A phenylalanine on a β-strand, next to a helix rich in glutamine, is the landmark of the site examined here on an N-acetyltransferase from Vagococcus. All structures and binding effects below are computed, and none is an experimental observation.

Target sequence: MTYNIRPVKLTDSVELAEIYNYYILETTSSFEVDAITEIEMAQRIAEITEAYPYFVAEGEKGEIIGYCHAKPFGKTVGYQFSVEVTVYLKPNVKQKGVGTSLYQALEEQLQAQGIKTLIASVTAENHESILFHQKKGYQEAAHLKMIGYKFERWLDVIWLQKIFP

Starting minibinder, 81 residues: MKKKKKILIKFEVDPDDPNKLFAMLFEYDPEKDDWEWISLVTIDNLEEFMEYLKKKKEEYDDDSEIIIELPDPEEFEEFLR

Each variant is made from, and compared with, the best design so far, called the baseline. Residues belong to the binder unless identified as the target's. The starting design has no well-defined placement on the target.

The first variant combines K10A and E12H in strand 1 with V41L in strand 3, and it underperforms in silico. It replaces two charged side chains and enlarges a hydrophobic one. Neither design docks reliably, so contacts cannot explain the difference.

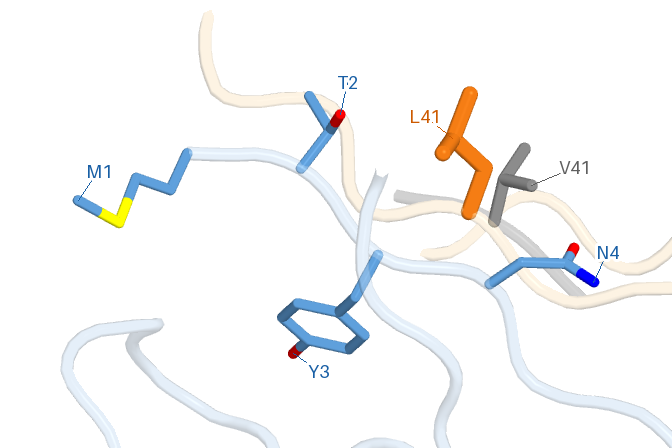
V41L is shown with the old side chain in gray, the new one in orange, and target M1, T2, Y3 and N4 in blue. Throughout, dashed lines are the polar contacts of just the one model drawn; the text follows the consensus of the predictions, so the two can differ.

Together, D16E in a loop, F22T in strand 2 and W37L in strand 3 are predicted to weaken binding. The sheet loses two aromatic rings and perhaps useful packing surface, although there is still no defined interface to inspect.

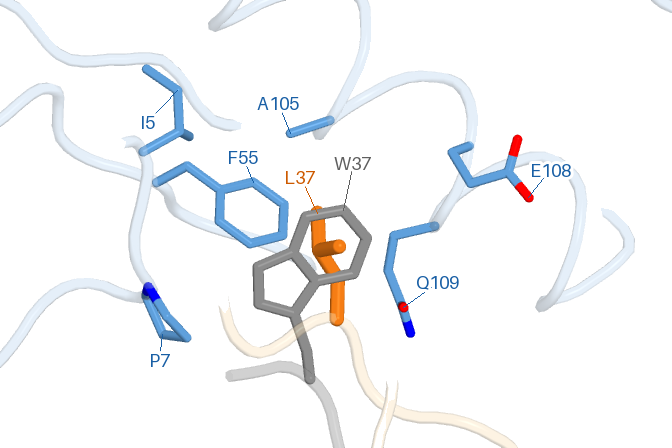
W37L is shown with target I5, P7, F55, A105, E108 and Q109.

F49M, in helix 1, underperforms in silico. A flexible side chain replaces a rigid ring, but placement stays uncertain and the cause is unclear.

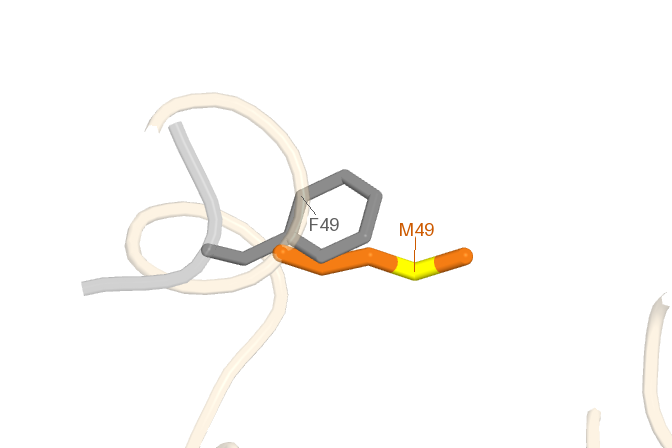
F49M is shown with no target residue close enough to draw.

S39H, in strand 3, is predicted to stabilize the complex and becomes the baseline. The binder now adopts a defined position, with H39 grazing N4 and I5 on a target strand. Such light contact does not by itself account for the gain.

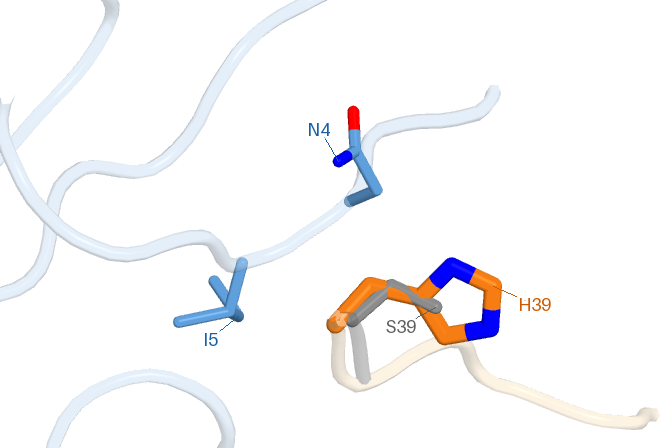
S39H is shown beside target N4 and I5.

W37I is predicted to destabilize the complex and is not kept. The baseline's tryptophan rests against target P7, F55 and A105, a hydrophobic patch spanning sheet and helix. With isoleucine, reliable docking is lost, plausibly because the smaller side chain covers too little of the patch to anchor this design.

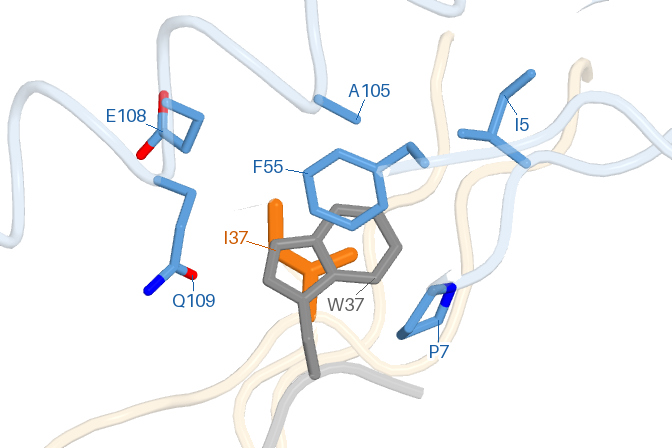
W37I is shown among target I5, P7, F55, A105, E108 and Q109.

A variant carrying D34Y, E36N and W37I, all in strand 3, outperforms the baseline in silico and replaces it. Neither acidic residue has a persistent target contact, whereas Y34 lies against target Q113 and N36 hydrogen-bonds to target Q109. I37 lacks tryptophan's packing with target P7 but meets target F55, A105, E108 and Q109. The backbones of I37 and W35 also hydrogen-bond to target Q109.

Since W37I alone is unfavorable, its effect appears to depend on its neighbors. Their new contacts, or the removal of negative charge near target E108, may compensate for the smaller side chain.

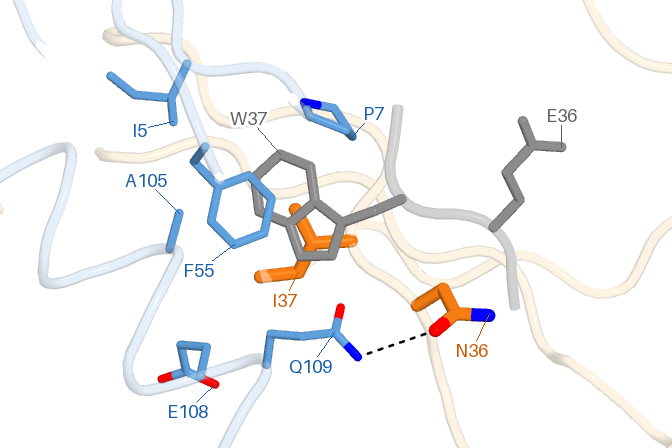
W37I and E36N are shown with target I5, P7, F55, A105, E108 and Q109.

K20M, F22E and L40F are jointly predicted to weaken binding greatly, and the baseline stands. The loop residue K20 only brushes target K96, but F22 packs against target S101 and Q104. L40, in strand 3, forms a backbone-to-backbone hydrogen bond with target I5 and nestles among target I5, Q104 and A105. The variant has no dependable placement. Glutamate may be costly to bury at position 22, and phenylalanine may crowd position 40.

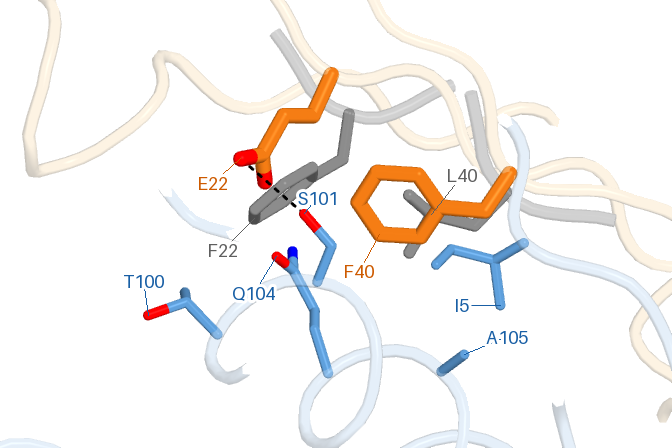
L40F and F22E are shown with target I5, T100, S101, Q104 and A105.

With D14E, Y34E and L40F, the design underperforms by a wide margin in silico and is discarded. It no longer docks reliably. In the baseline, the loop residue D14 lightly touches target T100, and Y34 offers target Q113 a broad ring that glutamate cannot supply. The recurrence of L40F casts suspicion on that change without isolating it.

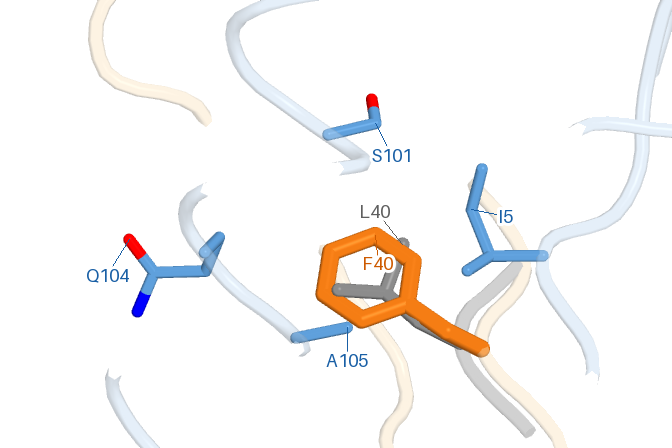
L40F is shown with target I5, S101, Q104 and A105.

The combination of K10N, F22I and L40Y is predicted to destabilize the complex severely and is dropped. Placement again becomes uncertain. Neutral asparagine cannot reproduce the salt bridge from K10 to target E108, isoleucine removes the ring lying on target S101 and Q104, and tyrosine adds bulk beside target I5. Any of these could contribute.

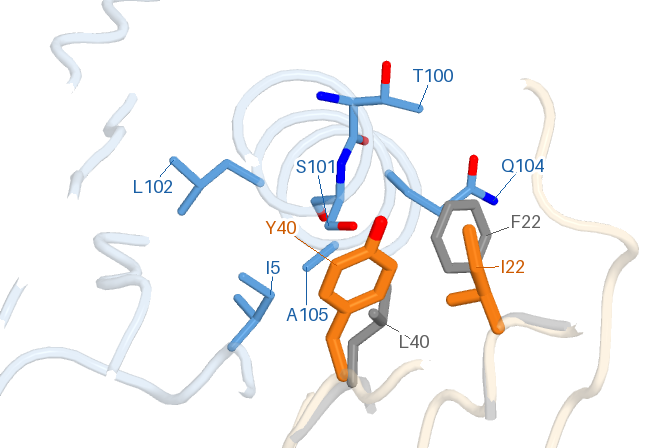
L40Y and F22I are superimposed on the baseline's pose, with target I5, T100, S101, L102, Q104 and A105.

F26L, in strand 2, is predicted to strengthen binding and is carried forward. F26 only skims target E108, and L26 makes no lasting target contact. K10, however, now packs against target E108 in addition to forming its salt bridge. The smaller residue may give this charged pair room to settle together.

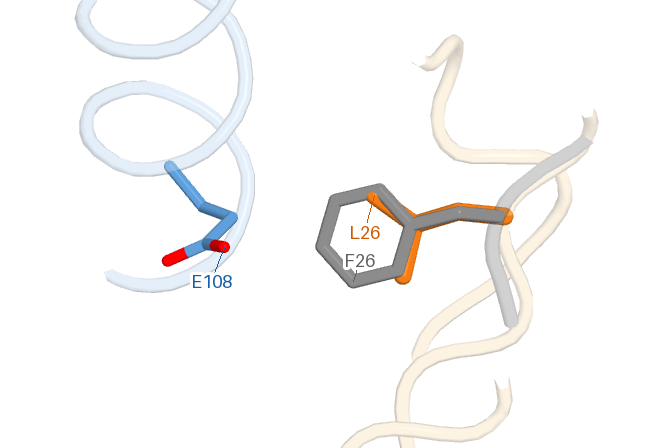
F26L is shown near target E108.

K10T, D16W, M24R and L40V together are predicted to weaken binding sharply, and none is retained. All four positions contact the target in the baseline, and the variant loses its defined placement. K10 pairs with target E108, against which M24 in strand 2 also packs. D16 hydrogen-bonds to target T100 and forms a salt bridge with target K136. The loss of both ion pairs is a plausible cost, and valine may be too short to fill leucine's place by target I5, Q104 and A105.

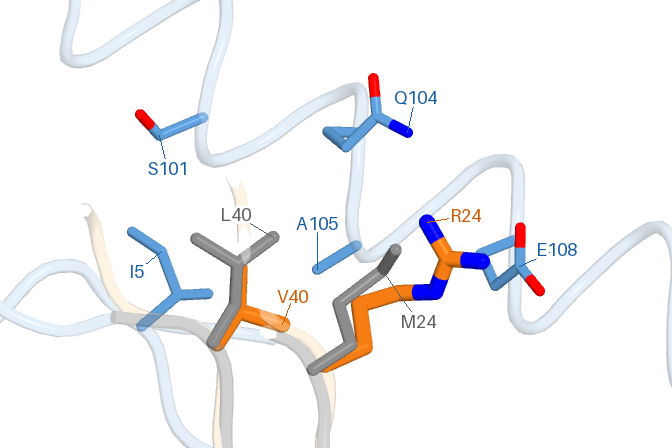
L40V and M24R are superimposed on the baseline's pose, with target I5, S101, Q104, A105 and E108.

M1H leaves predicted binding essentially unchanged and is not adopted. Neither side chain at the binder's N-terminus engages the target consistently.

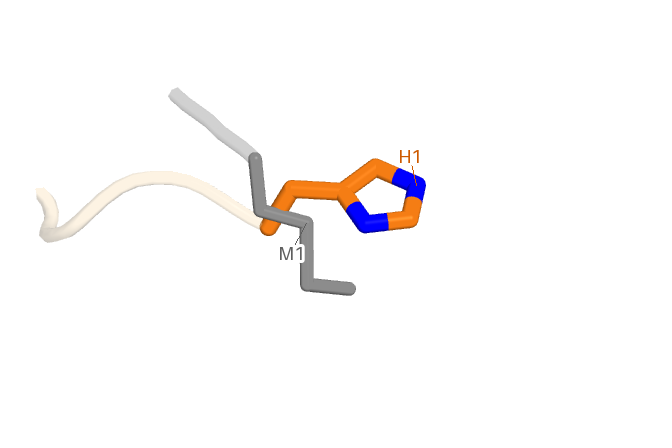
M1H is shown with no target residue within drawing range.

The variant with W35Y, H39S and T42V is predicted to stabilize the complex and becomes the baseline. Position 35 keeps its hydrogen bond to target Q109, which comes from the backbone. Serine grazes target I5 just as histidine does, so the histidine that helped earlier is dispensable in this setting. V42 retains a light touch on target S101 and adds one on target Y3, while neighboring V41 now packs against target N4. A closer fit along the target strand may underlie the gain, though no single change can be credited.

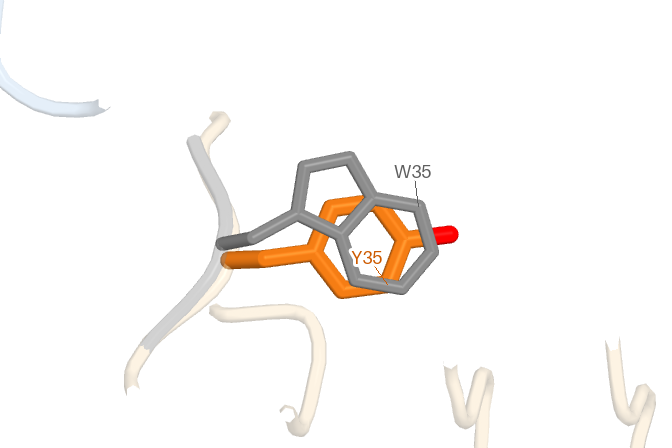
W35Y is shown with no target residue near enough to include.

E12T, I37V, K54R and I68V together outperform the baseline in silico, and all are kept. E12 hydrogen-bonds to target Q104 but sits near the like charge of target E108. Threonine gives up that bond and presumably relieves the repulsion. V37 loses isoleucine's packing with target A105 while preserving its other contacts, and Y35 loses its backbone bond to target Q109. Meanwhile P15, D16 and F22 all gain packing against target T100. Positions 54, in helix 1, and 68, in strand 4, stay off the interface. Charge relief and a better-seated loop are reasonable explanations, but the changes are not tested separately.

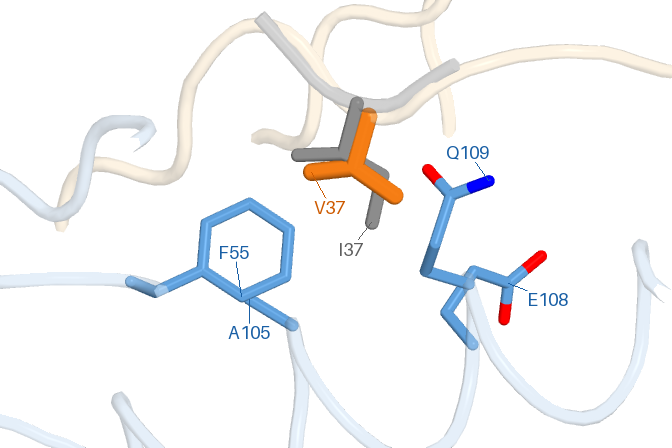
I37V is shown with target F55, A105, E108 and Q109.

D33G, Y35W, I38L and L53I together perform about as well as the baseline in silico and are not carried forward. W35 regains the backbone bond to target Q109 without evident net benefit. Either side chain at position 38 only brushes target I5, R6 and P7, and positions 33 and 53 make no persistent target contact.

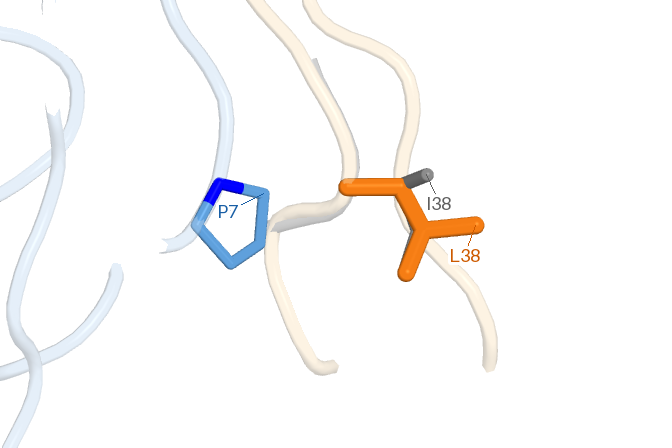
I38L is shown beside target P7.

Combining D16S, V37I and I38K is predicted to weaken binding, so the baseline remains. S16 loses aspartate's hydrogen bond and packing with target T100, along with its salt bridges to target K135 and K136. P15 and F22 no longer pack against target T100, nor M24 against target Q104. K38 stays as peripheral as isoleucine. In return, I37 recovers target A105, Y35 bonds to target Q109 again, and V42 packs against target Y3. These gains apparently fail to offset the loss of the charged loop anchor.

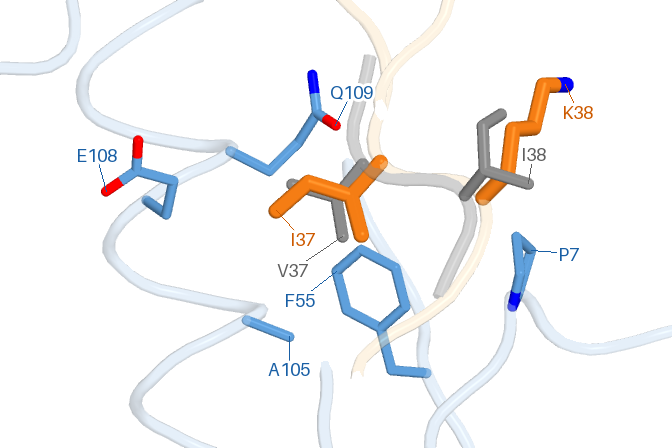
V37I and I38K are shown with target P7, F55, A105, E108 and Q109.

The best design overall carries E12T, F26L, D34Y, W35Y, E36N, W37V, T42V, K54R and I68V. It far outperforms the start in silico, and its interface is predicted with confidence.

Final sequence: MKKKKKILIKFTVDPDDPNKLFAMLLEYDPEKDYYNVISLVVIDNLEEFMEYLRKKKEEYDDDSEIIVELPDPEEFEEFLR

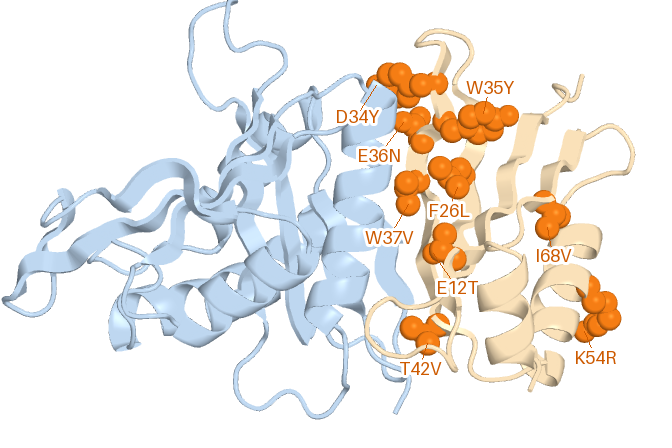
The whole final complex is shown with the target in pale blue, the binder in pale orange, and side chains that differ from the start as orange spheres.

Against this target, the predictions favor a binder sheet that meets the target strand at I5 and covers the target helix from T100 to Q113. Strand 3 supplies leucine at position 40, with its backbone bond to target I5, and valine at 41 against target N4. It also places a branched aliphatic residue at 37 on target F55, supported by an amide at 36 for target Q109 and an aromatic ring at 34 for target A112 and Q113. Phenylalanine at 22 and methionine at 24 add nonpolar packing along the helix. Complementary charges complete the interface: lysine at 10 for target E108, and aspartate at 16 for target K135 and K136, with P15 alongside on target T100.

The predictions disfavor phenylalanine relative to leucine at 26, and shrinking tryptophan at 37 without the neighboring changes. On the less direct evidence of combined changes, they also argue against acidic residues at 12, 34 and 36, removing the charges at 10 or 16, losing the ring at 22, and replacing leucine at 40 with an aromatic or shorter side chain.